How does an antibody grip a sheet of strands where aromatic rings lie among charged and polar side chains? This site, on a lipocalin-like domain-containing protein from Methylocystaceae, asks a binder to cover the rings without burying their polar neighbours unpartnered. All structures and binding outcomes here come from computation, not measurement.

Target sequence: MFASHRACVSEIERQYADDQRRIAEKTVEADGSSRETSLETSGIERTGTNDVRYQATIWYHHGRVRTDLGKIETSHSFETRLQECKGAMLHMSGETGYTLSTFEPWKKSAP

Starting antibody Fv: VH: EVQLQQSGAELVKPGASVKLSCKASGYDSKYDFIHWVKQRPGRGLEWIGRIFHLIGTTKYNLKFKSKATLTVDKPSSTAYMQLSSLTSEDSAVYYCARTNVTKYFSIDYWGQGTTLTVSS VL: QAVVTQESALTTSPGETVTLTCRSSTGAVDTGSYVNWVQEKPRHLFTGLIGGTSNRLPGVPARFSGSLIGNKAALTITGAQTEDEAIYFCALGSISTLVFGGGTKLTVL

This is the structural model for those sequences.
Amino acid sequence: MFASHRACVSEIERQYADDQRRIAEKTVEADGSSRETSLETSGIERTGTNDVRYQATIWYHHGRVRTDLGKIETSHSFETRLQECKGAMLHMSGETGYTLSTFEPWKKSAP
Amino acid sequence: EVQLQQSGAELVKPGASVKLSCKASGYDSKYDFIHWVKQRPGRGLEWIGRIFHLIGTTKYNLKFKSKATLTVDKPSSTAYMQLSSLTSEDSAVYYCARTNVTKYFSIDYWGQGTTLTVSS
Amino acid sequence: QAVVTQESALTTSPGETVTLTCRSSTGAVDTGSYVNWVQEKPRHLFTGLIGGTSNRLPGVPARFSGSLIGNKAALTITGAQTEDEAIYFCALGSISTLVFGGGTKLTVL
């Protein structure tokens, strides 16, 4: 619970900025493993006179080289974020999930 | 029985808007992406965009960003696509199709299609 | 944006093995491309065949297989049948997005 609606909205703005900073373009390690983080959102939305909403999905993408199998294991996880200011009251919810791994033959690749 | 049931054919005039629906039934749609696809004769398939049922976040093909608006009604498991400022170029068959986070993002169910005709 | 390219048409005979390919203008097709293969038969009948590059969907005959070959995705039909005459689309994407290829018309004579 915040001192004001403006203070509640400022917290949502802080969280949105933090989530934007989590975005990371795909990087590939020397061994062929990879990581990428992406953010899916329409940003901060006014939904009423004293109502503001931020909803987002943060995706984490992984490629892991399994030299024991000669394969790349690809998987994804996600985190949902819902934050709403109704007046000065911040409501938060979210959940996490992940995909089943897929496997592809791995060939040595250039750095 | 799993189904994506689409709304019926539409005949509309240029300049109007239309709202097409896609109802999922027979399964838990919590982790679905509902995709919308345009098909015109000889033009193949064009991906319009999709909505994540769980939270209602969307992504659009840039070509359709100002044309289409996707929404979902979670209680009824119904996804909607509104097409605005209709022209003859919008005449097509529109499909919904689903992919699922927990199923390798496979496109495993297709709606039967909705024919839209934009005519003076 | 990405252009996804497929053979426009292929002809095969019953019992033969045929391979359809799917290429992206933006780079190599890999597991992160979320490759899907979809069959279209007359009167707009769309059926998913393969998802996640190589995972056959329930009810899809075993003669259909998906793989990566070089920088492309491939759909292989081992022992083609006359009912396999159809248009085959590949779809590539990132997580939760799709770009369709132009489709391959497969004729089985």
């Amino acid at each position: 619970m915040f001192a004001s609606h403006r203070a509640c909205v400022s917290e949502i703005e802080r969280q949105y900025a933090d989530d934007q900073r989590r975005i990371a373009e795909k990087t590939v390690e020397a061994d062929g493993s990879s990581r990428e983080t992406s953010l899916e959102t329409s940003g901060i939305e006014r939904t009423g006179t004293n109502d503001v909403r931020y909803q987002a999905t943060i995706w984490y993408h992984h490629g892991r080289v399994r030299t024991d199998l000669g394969k790349i294991e690809t998987s994804h996880s996600f985190e949902t974020r819902l934050q709403e200011c109704k007046g000065a009251m911040l409501h938060m919810s979210g959940e996490t999930g992940y995909t089943l791994s897929t496997f592809e033959p791995w060939k040595k690749s250039a750095p | 029985e799993v189904q994506l049931q689409q709304s019926g054919a539409e005949l509309v005039k240029p300049g109007a808007s239309v709202k097409l629906s896609c109802k999922a039934s027979g399964y838990d749609s919590k982790y679905d992406f509902i995709h919308w696809v345009k098909q015109r004769p000889g033009r193949g398939l064009e991906w319009i965009g999709r909505i994540f049922h769980l939270i209602g976040t969307t992504k659009y093909n840039l070509k359709f960003k100002s044309k289409a608006t996707l929404t979902v009604d979670k209680p009824s498991s119904t996804a909607y696509m509104q097409l605005s400022s209709l022209t003859s170029e919008d005449s097509a068959v529109y499909y919904c199709a689903r992919t699922n986070v927990t199923k390798y993002f496979s496109i495993d169910y297709w709606g039967q299609g909705t024919t839209l005709t934009v005519s003076s | 944006q990405a252009v996804v390219t497929q053979e426009s048409a292929l002809t095969t005979s019953p019992g033969e093995t045929v391979t359809l390919t799917c290429r992206s203008s933006t780079g190599a097709v890999d597991t992160g491309s979320y490759v899907n293969w979809v069959q279209e038969k007359p009167r707009h009948l769309f059926t998913g065949l393969i998802g996640g590059t190589s995972n056959r969907l329930p009810g899809v005959p075993a003669r259909f297989s998906g793989s990566l070959i070089g920088n492309k995705a491939a759909l292989t039909i081992t022992g083609a049948q006359t009912e396999d005459e159809a248009i085959y689309f590949c779809a590539l994407g990132s997580i939760s997005t799709l770009v369709f290829g132009g489709g391959t018309k497969l004729t089985v004579l």

Binder residues are marked HC (heavy chain) or LC (light chain) and numbered sequentially along each chain. Each variant is made from, and compared with, the reference: the best design so far.

## Variant 1

Is HC F52->Y / HC T102->V likely to strengthen binding?

Prediction: No, it probably weakens it. HC F52 in CDR-H2 rests on target T57 and W59, while HC T102 in CDR-H3 grazes target Y98 and L100. The variant cannot be placed reliably, so contacts offer no explanation.

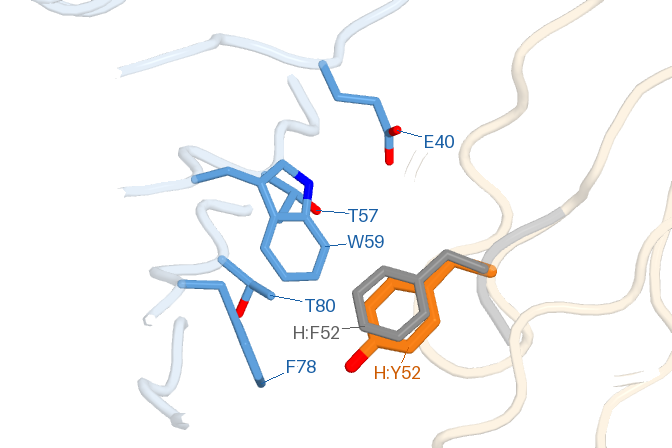
HC F52->Y in the reference pose near target E40, T57, W59, F78 and T80, with the old side chain gray, the new orange and the target blue. These views use one predicted model apiece and draw its polar contacts as dashes; the text counts only contacts that most of the models share.

## Variant 2

How does HC Y31->F / HC F52->Y affect binding?

Prediction: Positive, and strongly so. In CDR-H1, HC F31 gives up a hydrogen bond to target E95 and packs against target F78, T80 and E95. HC Y52 keeps the old ring contacts, reaches target E40 and hydrogen-bonds to target T57. A hydroxyl may be more useful there, though neither replacement is isolated. Both carry forward.

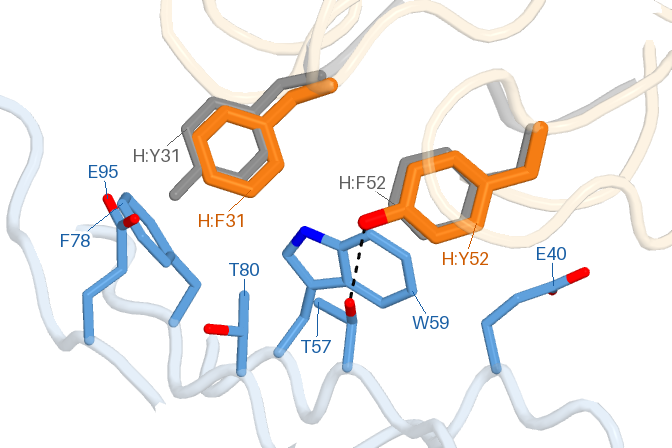
HC Y31->F / HC F52->Y in the variant's pose, with target E40, T57, W59, F78, T80 and E95.

## Variant 3

Does HC I55->V weaken or strengthen the association?

Prediction: Weakens it greatly. This CDR-H2 residue still touches target T41, S42 and Q55 but loses A56, and HC T57 stops packing against target E40. Valine may be too short to fill the space.

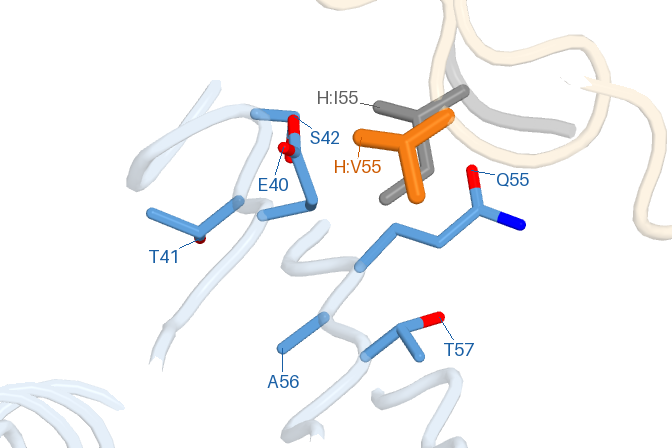
HC I55->V beside target T41, S42, Q55 and A56.

## Variant 4

Would HC Y52->K tend to improve or spoil binding?

Prediction: It tends to spoil it badly. No dependable pose emerges. Flexible lysine presumably cannot reproduce the ring's fit against target T57 and W59, even with acidic E40 nearby.

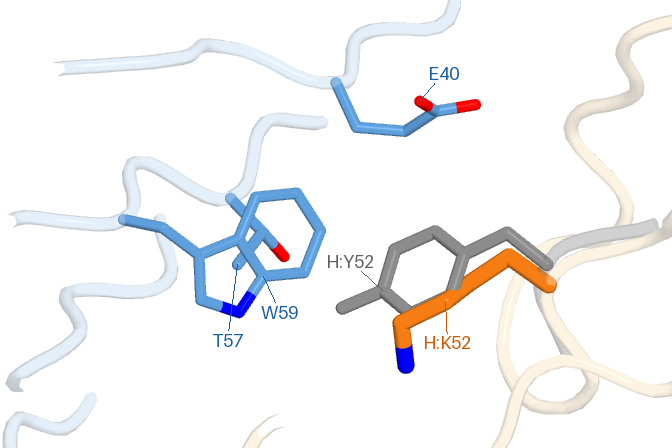
HC Y52->K in the reference pose, with target E40, T57 and W59.

## Variant 5

Following HC F33->K / LC N55->E, how does the binder compare with the reference?

Prediction: It binds far worse. HC F33 in CDR-H1 lies against target W59, and LC N55 in CDR-L2 against target T102. Charges may be costly at these packed positions, but the new pose is uncertain and neither replacement can be singled out.

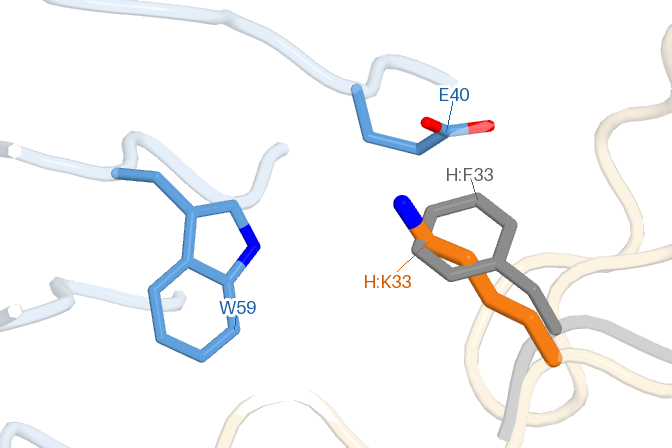
HC F33->K near target E40 and W59.

## Variant 6

Gain, loss or no change from HC T57->A / LC G32->Q?

Prediction: A large loss. Alanine removes a CDR-H2 hydrogen bond to target E40, and HC Y52 loses its bond to target T57. In CDR-L1, LC Q32 gains one to the backbone of target K26, which apparently cannot compensate.

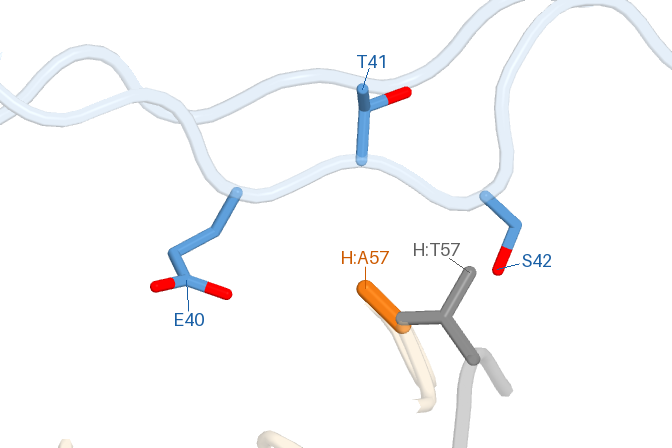
HC T57->A beside target E40, T41 and S42.

## Variant 7

Is LC V29->D likely to strengthen binding?

Prediction: No, it probably weakens it severely. LC V29 has no lasting target contact, and the variant's placement is unresolved. Contacts do not explain this, though a charge might disturb the folding of CDR-L1.

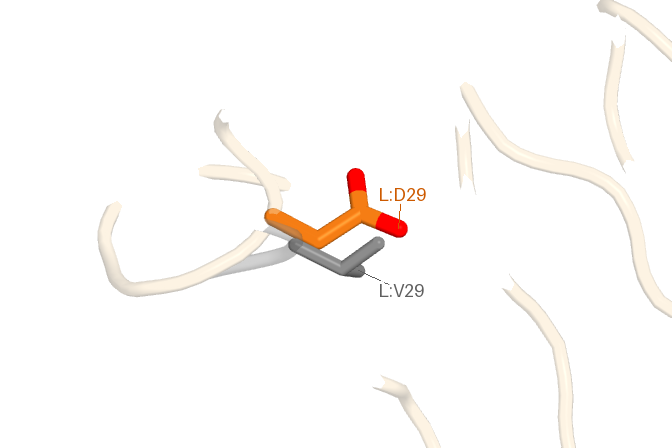
LC V29->D, with no target residue close enough to draw.

## Variant 8

What is the effect of LC D30->A on binding?

Prediction: Positive. This CDR-L1 position surrenders a salt bridge to target K26 and only brushes target E104, while LC Y34 gains a hydrogen bond to target H76. Exposed salt bridges often contribute little, and the loop may settle better without this one. The replacement joins the reference.

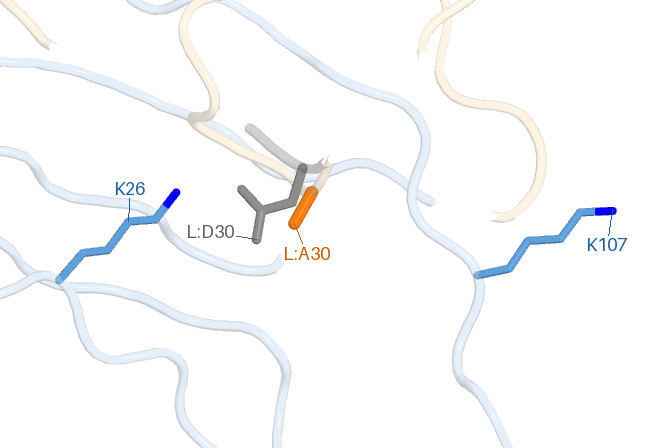
LC D30->A near target K26 and K107.

## Variant 9

Does HC I55->L / LC G32->R weaken or strengthen the association?

Prediction: Weakens it. HC L55 adds contact with target E40, and LC R32 forms a salt bridge with target E36. However, the binder loses packing on target T41 and I72, and the hydrogen bond from LC S54 to the target F103 backbone. The new contacts may come at their neighbours' expense.

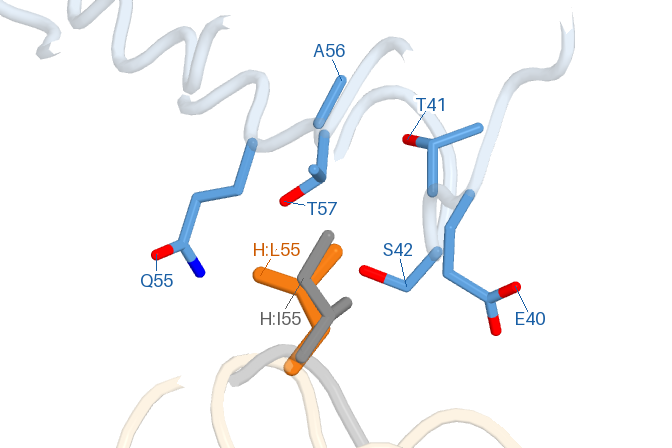
HC I55->L beside target E40, Q55 and A56.

## Variant 10

Would you expect LC Y34->T to improve or spoil binding?

Prediction: It tends to spoil it. The CDR-L1 tyrosine hydrogen-bonds to target H61 and H76 and leans on the latter. Threonine makes no stable contact, probably because its hydroxyl cannot reach that far.

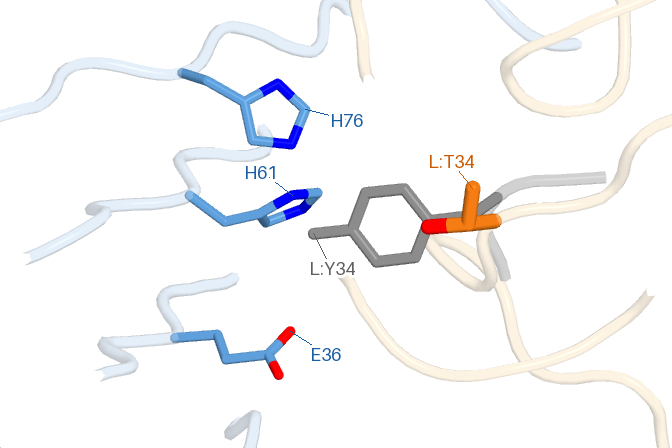
LC Y34->T near target E36, H61 and H76.

## Variant 11

After HC Y52->F / HC F105->I, how does binding compare with the reference?

Prediction: It is far worse. The binder shifts, and HC F52 retains only packing on target T57. In CDR-H3, HC I105 merely skims target T99, whereas phenylalanine covered target W59 and H76. Both positions leave W59, a plausible shared cause.

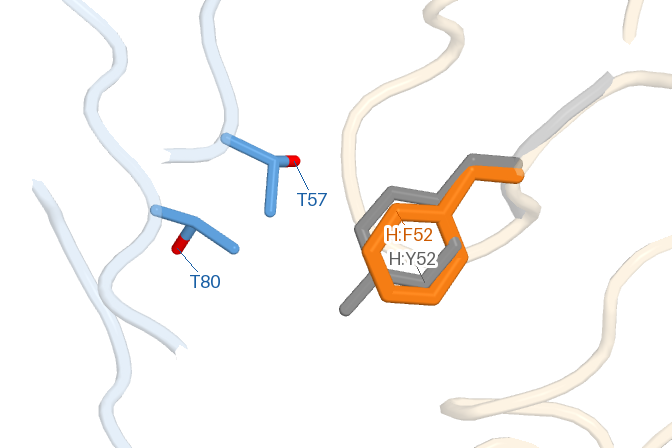
HC Y52->F in the variant's pose, with target T57 and T80.

## Variant 12

Gain, loss or no change from HC Y52->A / LC A30->R?

Prediction: A large loss. The model finds no trustworthy pose. Alanine lacks the ring and hydroxyl that engaged target W59 and T57, a likely cost, although the arginine may also contribute.

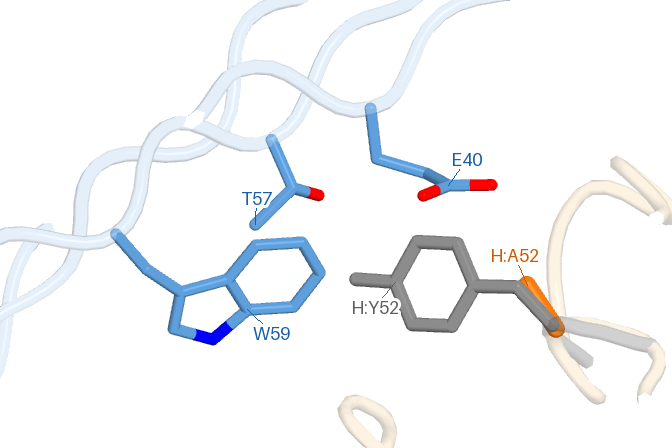
HC Y52->A in the reference pose, with target E40, T57 and W59.

## Variant 13

Is HC Y104->V likely to strengthen binding?

Prediction: No, probably neutral. This CDR-H3 residue lets go of target L100 but stays on target T102, suggesting that a smaller nonpolar group suffices. The reference keeps tyrosine.

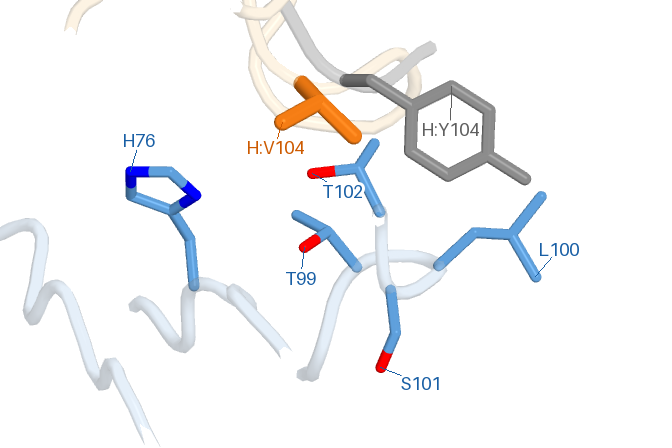
HC Y104->V near target H76 and T99 through T102.

## Variant 14

What does LC G32->L do to binding?

Prediction: Neutral. Glycine lies at the fringe of target K26, H61 and E104, and leucine finds no consistent partner. Its bulk seems to go unused, and it is not kept.

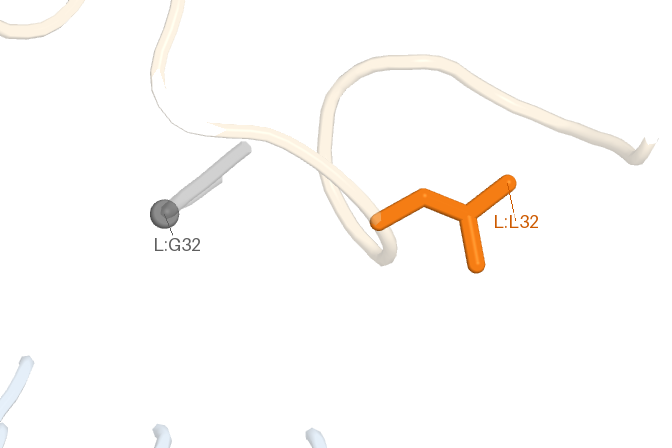
LC G32->L in the variant's pose, with no target residue near enough to show.

## Variant 15

Does HC Y52->L / LC S54->T weaken or strengthen the association?

Prediction: Weakens it greatly. The pose moves, leaving HC L52 in faint contact with target T57 and T80. In CDR-L2, LC T54 loses serine's hydrogen bond to the target F103 backbone. Either lost anchor could be responsible.

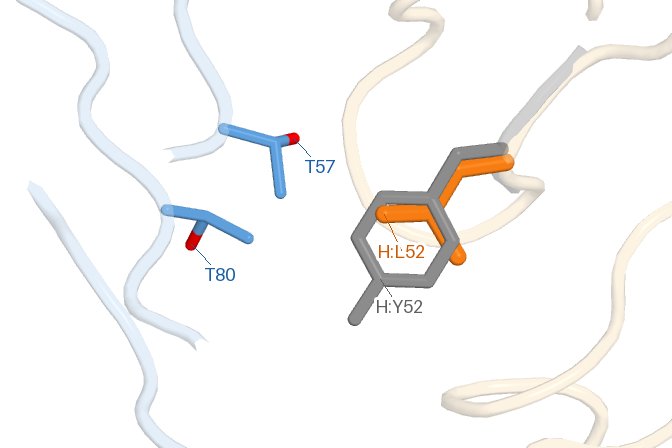
HC Y52->L in the variant's pose, with target T57 and T80.

## Variant 16

Does LC G52->Y tend to improve or spoil binding?

Prediction: It seems to do neither. The new CDR-L2 tyrosine hydrogen-bonds to target H61 and packs against target T74 and H76. Meanwhile, LC T53 leaves target E104 and LC S54 loses its bond to target F103. These changes appear to cancel, and glycine stays.

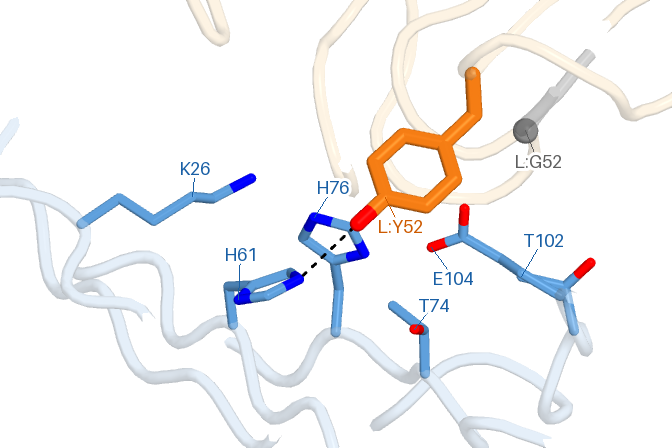
LC G52->Y near target H61, T74, H76 and E104.

## What the target favors

The best design is variant 8, carrying HC Y31->F / HC F52->Y / LC D30->A. It is predicted to bind far better than the start, with moderate confidence in the modelled interface.

Final sequence: VH: EVQLQQSGAELVKPGASVKLSCKASGYDSKFDFIHWVKQRPGRGLEWIGRIYHLIGTTKYNLKFKSKATLTVDKPSSTAYMQLSSLTSEDSAVYYCARTNVTKYFSIDYWGQGTTLTVSS VL: QAVVTQESALTTSPGETVTLTCRSSTGAVATGSYVNWVQEKPRHLFTGLIGGTSNRLPGVPARFSGSLIGNKAALTITGAQTEDEAIYFCALGSISTLVFGGGTKLTVL

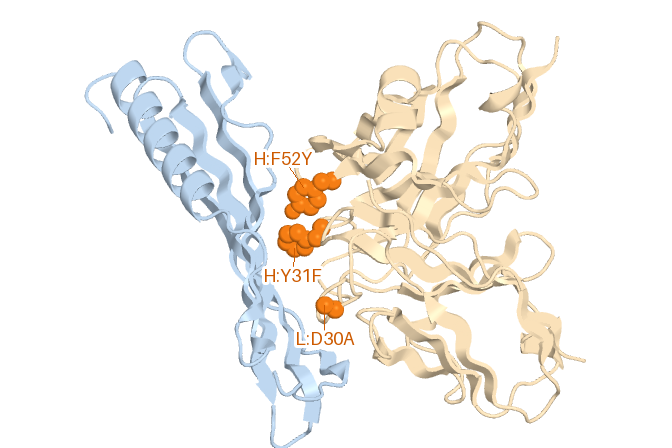
The final complex, with the target pale blue, the binder pale orange and side chains that differ from the start as orange spheres.

The predictions favor aromatic cover for target W59, H76 and F78, supplied by HC F31, F33, Y52 and F105. They also favor hydroxyls that reach polar partners: HC Y52 to target T57, HC T57 to target E40, and LC Y34 to target H61 and H76. Isoleucine suits HC position 55, and alanine is preferred to aspartate at LC position 30. HC K30 and HC R50 form modelled salt bridges with target E95 and E40, respectively, though neither is tested.

HC position 104 and LC positions 32 and 52 tolerate some change without predicted benefit. The predictions argue against shortening HC I55 or LC Y34, replacing HC Y52, putting aspartate at LC position 29, or adding contacts that displace existing ones.